# Reading a Helical Binder Against an AbiEi Antitoxin Domain

The surface covered here is a mostly greasy groove on the target, formed by helices and the loops between them, with a few lysines around its rim. The target is the N-terminal domain of the transcriptional regulator AbiEi antitoxin, from Pseudomonadota. The binder is an 86-residue helical minibinder.

Target sequence: MPEGAGFDQLDMVFQGLASLSPRKLMALLSNCRKVKVIRLFFVFADRHGHAWLKHLDKSKLDFGKGDRQLVKGGKIHPTYRITVPTEFVTMGQGSDDA

Starting binder sequence: SKEELIEDMRNLLKIMVDVQVANNLNGNQMVALIGQLGDPRLEKVQEKVREVYEESKKKGKPFELSSALKEEIVDAMLEVVIDKAQ

In silico complex, binder last:
């Protein structure tokens, strides 16, 4: 499996998460002990503009410190500081066919 | 490593399935979430979810998924995510 494979597929799943309770989501994220998973969640969540996103309080989540390598050979996300495929560093400004 | 990336993706899918169940009294939304991947291999787990939802309606109980079924859903979705990334 190529590094960074599956990101487009996960992005499709996040596109469908239109109706979530921010309170219940915060509870689940707060119990997640994997910093990279929390950061990855928001890399995808920020791309879709769902209404529930505005109600999450990121200051109550443990994003850890420092840069983290998730995708070997990827680019560091400017906000969440994990490596991801290049097209996931920008918000909807992807090139045509990459 | 690839194994660590796959495990992180699994944990992410688990969160998405868990929050959808916790937030949603309507199992049809869970079926629709699974269907976002557009892969016929997911039809079996979608049908299991429909069966659970229909039983919950007949019994007048909240929609809930067993831990085993949640794991089955996450595993099936992850397999599709990995295979379609080719």
């Amino acid at each position: 499996m190529p590094e960074g494979a599956g990101f487009d597929q996960l992005d499709m799943v996040f596109q469908g998460l239109a109706s979530l309770s921010p309170r219940k989501l915060m509870a689940l994220l707060s119990n997640c002990r994997k910093v990279k998973v929390i950061r990855l969640f928001f890399v995808f969540a920020d791309r879709h503009g769902h209404a529930w996103l505005k109600h999450l309080d990121k200051s109550k989540l443990d994003f850890g410190k420092g840069d983290r390598q998730l995708v070997k050979g990827g680019k560091i996300h400017p906000t969440y500081r994990i490596t991801v495929p290049t097209e996931f560093v920008t918000m909807g400004q992807g090139s045509d066919d990459a | 490593s690839k194994e660590e990336l796959i495990e992180d993706m699994r944990n992410l899918l688990k969160i998405m399935v868990d929050v959808q169940v916790a937030n949603n009294l309507n199992g049809n939304q869970m079926v629709a979430l699974i269907g976002q991947l557009g892969d016929p291999r997911l039809e079996k787990v979608q049908e299991k979810v429909r069966e659970v939802y229909e039983e919950s309606k007949k019994k007048g109980k909240p929609f809930e998924l067993s831990s085993a079924l949640k794991e089955e859903i996450v595993d099936a979705m992850l397999e599709v995510v990995i295979d379609k990334a080719q």

The binder's first helix does most of the work. Its L12 sits among the target's F14, L40, F41 and F44, while its E4 and D8 form salt bridges with the target's K36. Helix 2 covers the target's M12, V13 and L17, and helix 4 adds contacts near Q9 and L10.

Every structure and every outcome below comes from a prediction model; no assay has measured any of this binding. Mutations are tried in sequence, each on the best design so far, called the baseline.

## The first helix, from L5 to N23

Problem: L12I and L13F change two neighbors in the middle of helix 1. Is their combined effect on affinity positive, negative, or null?

Solution: Negative, by prediction, so the baseline stays. L12 touches the target's F14, L40, F41 and F44; I12 keeps F14 and L40, adds L10, and loses both F41 and F44. F13 keeps L13's contact with L10 and adds V13. The lost aromatic contacts may explain the drop, but the pair can't be separated.

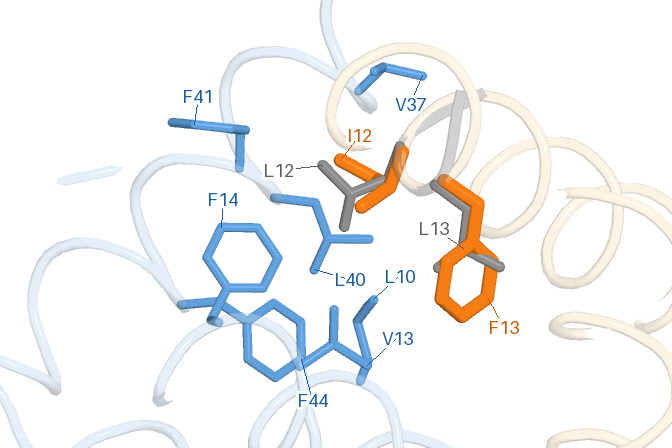
L12I and L13F near the target's L10, V13, F14, V37, L40, F41 and F44, with old side chains gray, new ones orange and target residues blue. Each close-up shows one of several predicted models, with close polar atoms joined by dashes; a bond that most other predictions lack is treated as absent in the text.

Problem: L5H puts a polar ring near the start of helix 1. Should I prioritize it when choosing which binders to make?

Solution: No particular reason; predicted binding is about unchanged, and the baseline stays. L5 packs against the target's M1 and L70. H5 keeps L70, gives up M1, and hydrogen-bonds to the backbone of A5. The new polar contact plausibly offsets the lost greasy one.

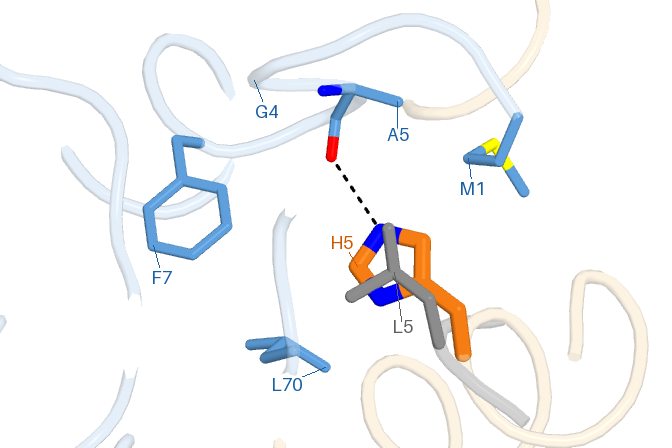
L5H beside the target's M1, G4, A5, F7 and L70.

Problem: D8A removes an acidic side chain one turn further along. Quick sanity check: gain, loss, or wash?

Solution: A wash, as modelled, and the baseline stays. D8 has a salt bridge with the target's K36 and also touches V37 and L70; A8 keeps only L70. Elsewhere, the binder's E7 picks up a salt bridge with the target's K34, which may compensate for the lost charge pair.

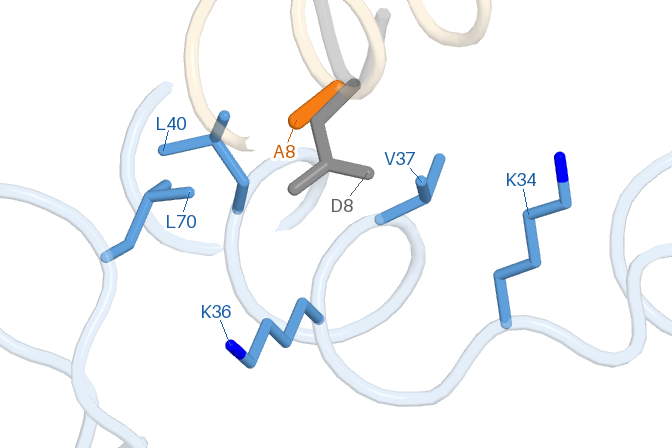
D8A facing the target's K34, K36, V37, L40 and L70.

Problem: M9Q and N23Q place glutamines at two distant points on helix 1. Classify their joint effect on interface affinity: enhancing, neutral, or detrimental?

Solution: Enhancing, by prediction, and this mutant becomes the new baseline. M9 packs on the target's G6, F7 and L10; Q9 keeps L10 and hydrogen-bonds to the backbone of A5. N23 hydrogen-bonds to the backbones of S19 and S21 and touches L20. Q23 keeps the S19 bond and L20, and now packs on S21 and K24. Polar side chains seem to suit these exposed backbone groups, though the credit can't be divided.

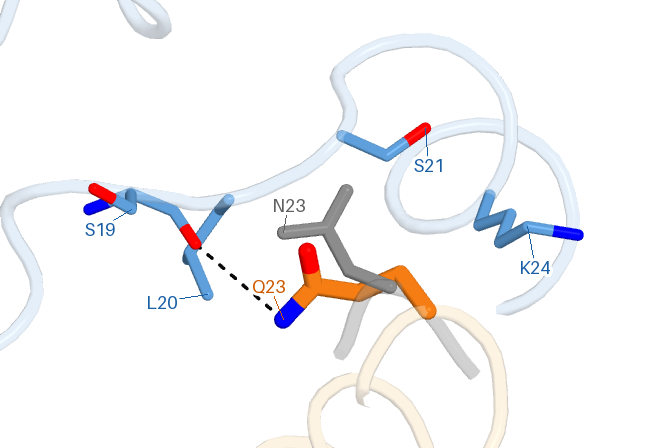
N23Q among the target's S19, L20, S21 and K24.

## The second helix, over M12 and V13

Problem: Q36R adds a positive charge on helix 2. When comparing with the running best, has this version improved predicted binding to the target?

Solution: No, the two are about on a par, and the baseline stays. Q36 hydrogen-bonds to the backbone of the target's M12 and packs on V13 and G16. R36 keeps all of that and adds a hydrogen bond to the target's Q15. The extra bond brings no predicted benefit.

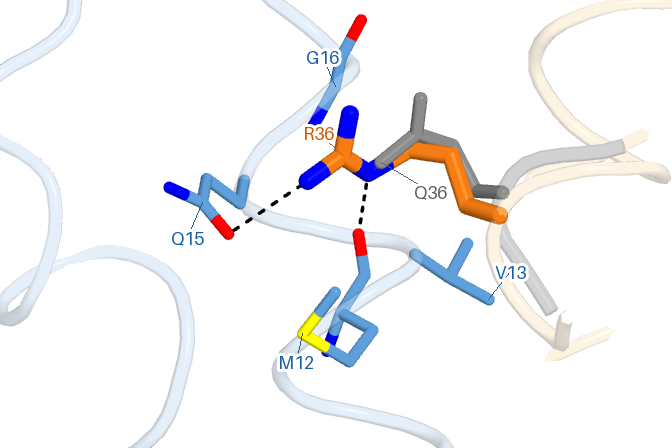
Q36R against the target's M12, V13, Q15 and G16.

Problem: E7H on helix 1 and L37Y on helix 2 go in together. Is the effect on affinity positive, negative, or null?

Solution: Strongly negative, by prediction; the baseline stays. Residue 7 makes only marginal contact with the target's K34 either way. Y37 keeps L37's contacts with the target's Q9 and V13 and gains a hydrogen bond to the backbone of Q9, but the binder's Q36 loses V13 and G16. The bulkier tyrosine may disturb its neighbor, although E7H is not ruled out.

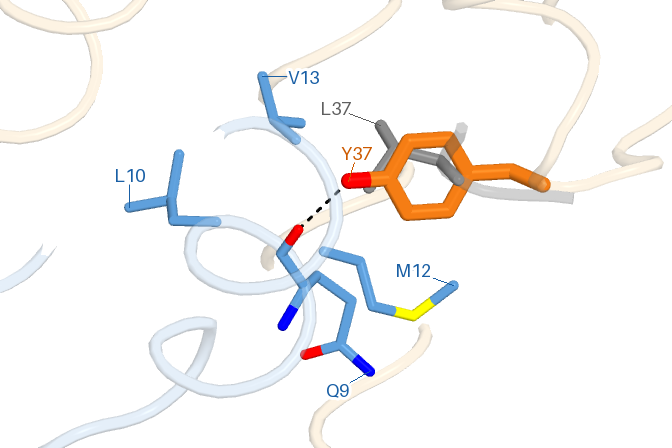
L37Y near the target's Q9, L10, M12 and V13.

## Back along the first helix

Problem: M16E puts an acid in the middle of helix 1. Should I prioritize it when choosing which binders to make?

Solution: No, deprioritize it; predicted binding falls sharply, and the baseline stays. M16 packs on the target's F14, L17 and F41. E16 still touches F14 and L17 but loses F41. A negative charge is probably a poor match for this greasy, aromatic patch.

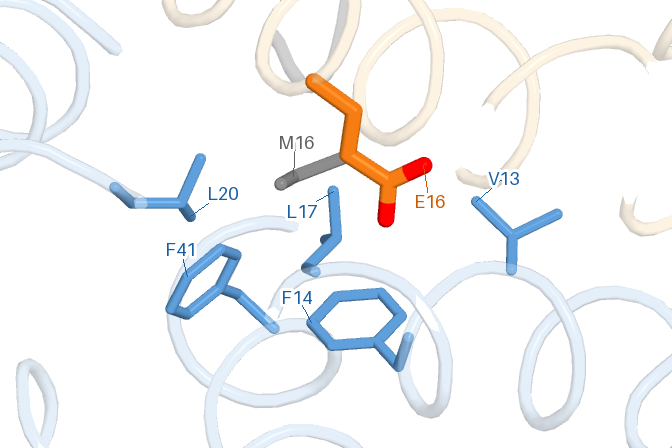
M16E against the target's V13, F14, L17, L20 and F41.

Problem: E7R reverses the charge near the start of the helix. Quick sanity check: gain, loss, or wash?

Solution: A predicted wash; the baseline stays. E7 only grazes the target's K34, and R7 has no lasting contact with the target at all. With so little at stake in this contact, a small effect is unsurprising.

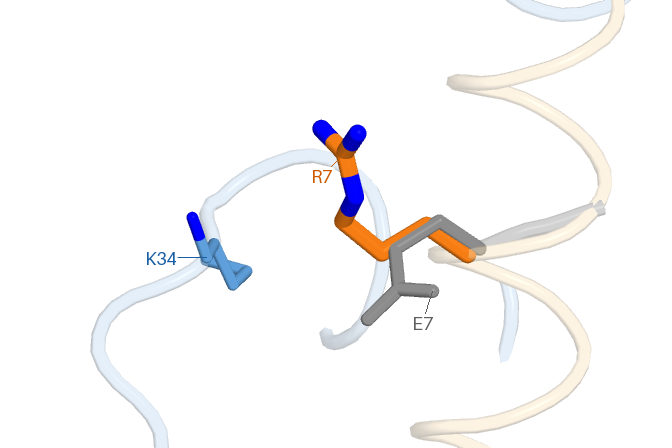
E7R near the target's K34.

Problem: Q9P and L12F fall one turn apart on helix 1. Classify their joint effect on interface affinity: enhancing, neutral, or detrimental?

Solution: Detrimental, and heavily so in the prediction; the baseline stays. Q9 loses its hydrogen bond to the backbone of the target's A5 and its packing on L10, and P9 touches M1 instead. F12 keeps L12's contacts with F14, L40, F41 and F44 and adds L10. Proline tends to disrupt helices, a likely contributor, but the two mutations aren't isolated.

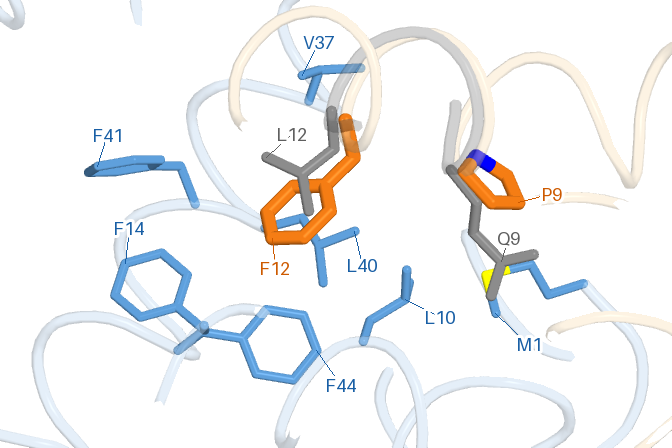
Q9P and L12F with the target's M1, L10, F14, V37, L40, F41 and F44.

Problem: N11L swaps a polar side chain for a greasy one. When comparing with the running best, has this version improved predicted binding to the target?

Solution: No, it is about on a par, and the baseline stays. N11 packs on the target's V37; L11 does the same and also reaches K34. The added contact is apparently worth little.

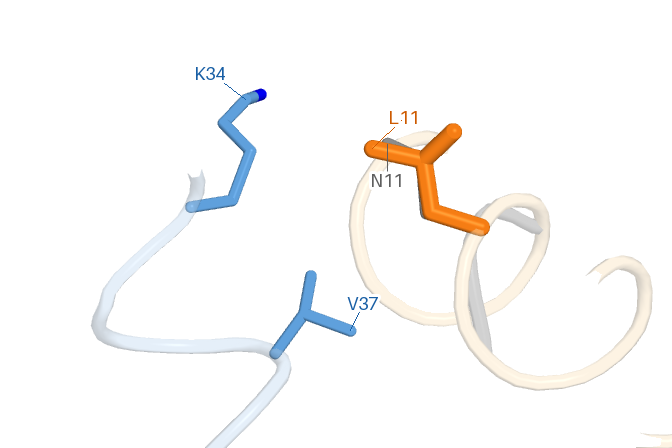
N11L beside the target's K34 and V37.

Problem: L5F and D8E both enlarge side chains on the same stretch of helix 1. Is the effect on affinity positive, negative, or null?

Solution: Strongly negative, as predicted, so the baseline stays. L5 packs on the target's L70, while F5 spreads over G4, A5, F7, L70 and V71. E8 still packs on K36, V37 and L70 but loses D8's salt bridge with K36. More contact does not help here; the bulk of phenylalanine may fit badly, though the pair leaves that open.

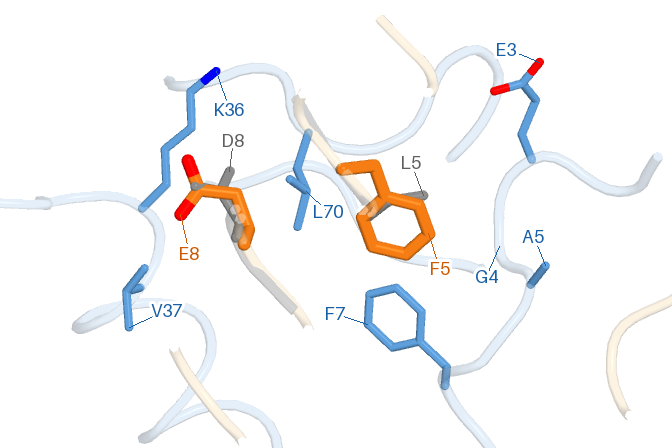
L5F and D8E around the target's E3, G4, A5, F7, K36, V37 and L70.

## The helix 1 start and the helix 4 edge

Problem: L5K on helix 1 and K84R near the end of helix 4 are combined. Should I prioritize them when choosing which binders to make?

Solution: No, deprioritize them; predicted binding falls, and the baseline stays. K5 keeps L5's contact with the target's L70 and adds hydrogen bonds to the backbones of P2 and E3. R84 packs on the target's Q9, just as K84 does. These contacts don't explain the loss.

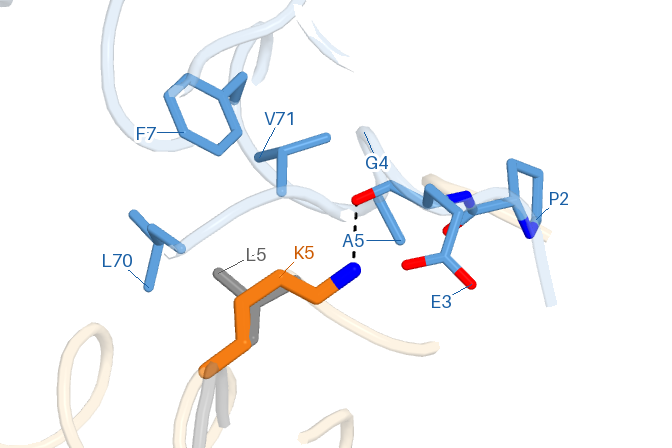
L5K near the target's P2, E3, G4, A5, F7, L70 and V71.

Problem: M77I shortens and branches a greasy side chain on helix 4. Quick sanity check: gain, loss, or wash?

Solution: A loss, by prediction; the baseline stays. M77 only brushes the target's V13, and I77 has no steady contact with the target. Nearby, the binder's Q36 loses V13 and G16, and its V81 loses Q9. The shape change may unsettle these neighbors.

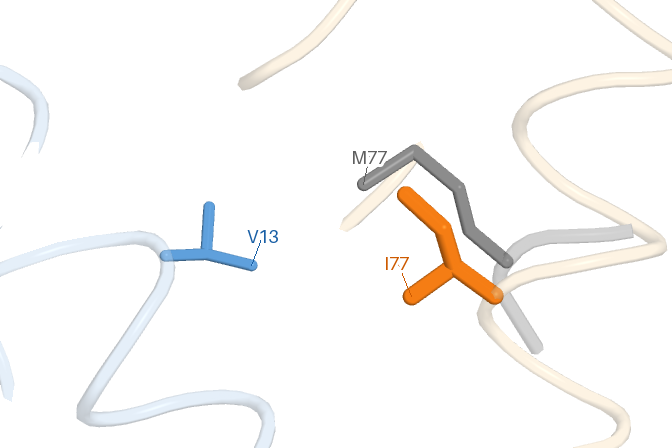
M77I near the target's V13.

Problem: Q9T shortens the polar side chain at position 9. Classify its effect on interface affinity: enhancing, neutral, or detrimental?

Solution: Detrimental, in the model's view, and the baseline stays. Q9 hydrogen-bonds to the backbone of the target's A5 and packs on L10; T9 keeps only L10. Threonine is shorter, which probably costs it the bond.

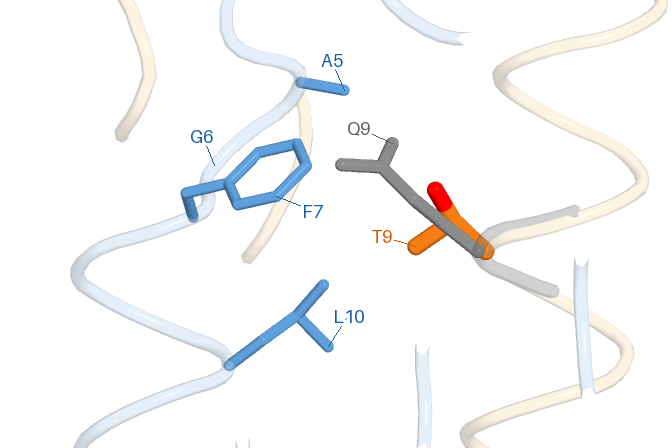
Q9T beside the target's A5, G6, F7 and L10.

Problem: Q9R and A22L enlarge side chains at two ends of helix 1. When comparing with the running best, has this version improved predicted binding to the target?

Solution: No, it has declined sharply, and the baseline stays. R9 keeps Q9's bond to the backbone of the target's A5 and its contact with L10, then adds F7 and a bond to the backbone of E3. L22 keeps A22's own backbone hydrogen bond to K24 and packs on K24 and L28. The direct contacts grow, so they don't explain the fall.

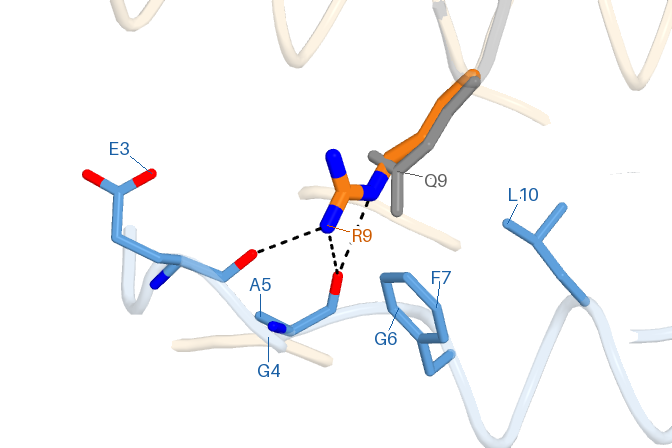
Q9R with the target's E3, G4, A5, G6, F7 and L10.

Problem: K2M and L13F add greasy bulk at the tip and middle of helix 1. Is the effect on affinity positive, negative, or null?

Solution: Strongly negative, by prediction; the baseline stays. K2 has no steady target contact, while M2 packs on the target's M1. F13 touches L10, as L13 does. The binder's M16 loses F41 and its V81 loses L10, so the larger ring may be displacing neighbors, but K2M could also contribute.

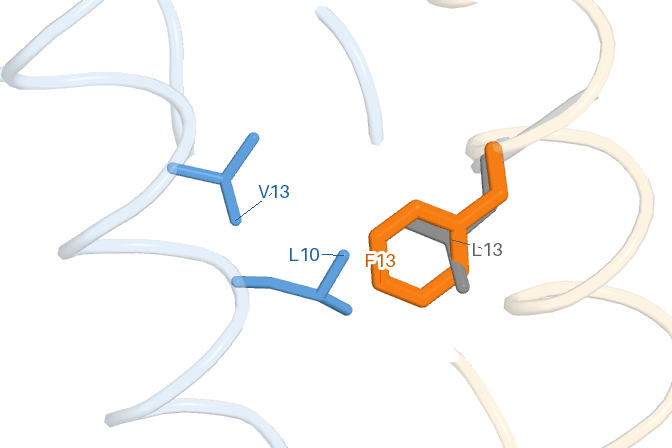
L13F near the target's L10 and V13.

## The far half of helix 1 and its helix 2 neighbor

Problem: Q20V replaces a polar side chain with a small greasy one. Should I prioritize it when choosing which binders to make?

Solution: Yes, prioritize it; predicted binding rises, and this mutant becomes the new baseline. Q20 packs on the target's L17, whereas V20 only skims L17 and L20. The binder's Q23 gains a hydrogen bond to the backbone of S21, but A22 loses its backbone bond to K24. The contacts don't clearly account for the gain.

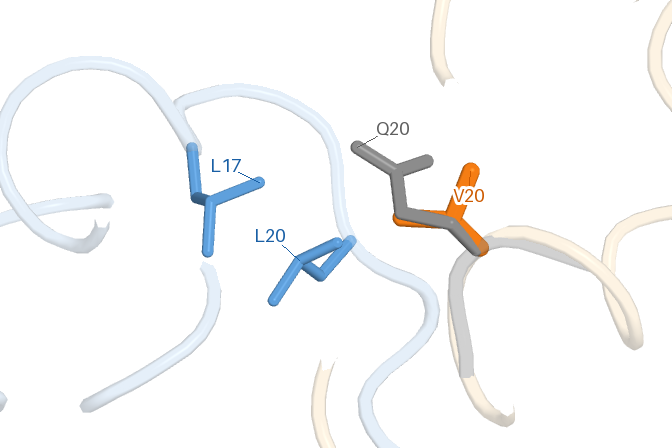
Q20V beside the target's L17 and L20.

Problem: M16Q on helix 1 and L33I on helix 2 change two greasy positions. Quick sanity check: gain, loss, or wash?

Solution: A large predicted loss, so the baseline stays. M16 packs on the target's F14 and F41; Q16 keeps F14, adds V13 and L17, and loses F41. I33 keeps L33's contact with L17 and adds G16. A polar side chain probably suits the aromatic patch poorly, but L33I shares the blame.

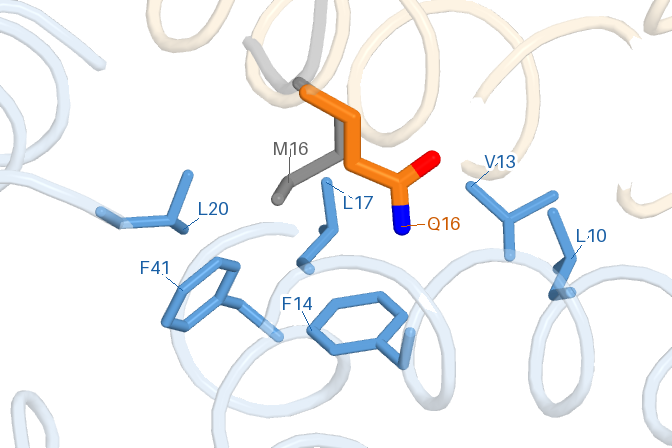
M16Q among the target's V13, F14, L10, L17, L20 and F41.

The overall best is therefore the Q20V mutant, which carries M9Q, N23Q and Q20V and is predicted to bind better than the start.

Final binder sequence: SKEELIEDQRNLLKIMVDVVVAQNLNGNQMVALIGQLGDPRLEKVQEKVREVYEESKKKGKPFELSSALKEEIVDAMLEVVIDKAQ

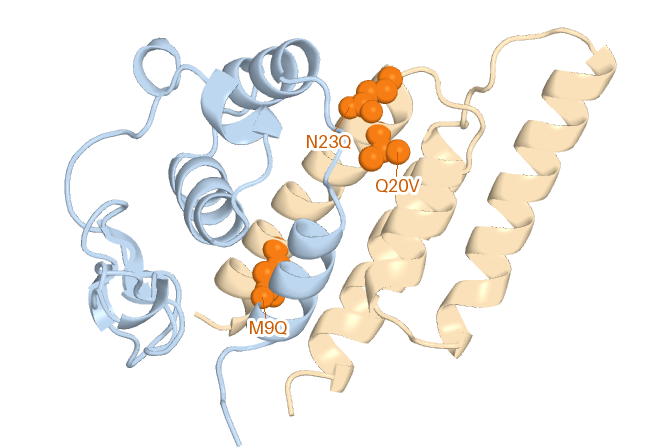
The whole final complex, with the target pale blue, the binder pale orange, and the side chains that differ from the start as orange spheres.

## What this target wants from a binder

The predictions favor a greasy first helix, with L12 and M16 against the target's F14 and F41. An acid at position 16 is heavily penalized on its own, and glutamine fares badly alongside L33I. Both changes at L12, and both uses of L13F, also lose, though always with partners.

Position 9 favors glutamine, which can pack on L10 and bond to the backbone of A5. Threonine loses alone; proline and arginine lose in pairs. Q23 serves the backbones of S19 and S21, but its benefit was never separated from that of Q9. Valine at 20 helps by itself, for reasons the contacts leave unclear.

On helix 2, keep L37 over Q9 and V13, since tyrosine there fails in a pair. On helix 4, keep M77, despite its faint contact.

Some positions are forgiving. E7R, D8A, N11L and Q36R are all predicted to be roughly neutral, so even the D8 salt bridge with K36 looks dispensable. L5 tolerates histidine, while phenylalanine and lysine lose in combinations. Above all, avoid judging a mutation by the contacts it adds: several mutants here gain contacts and are still predicted to bind worse.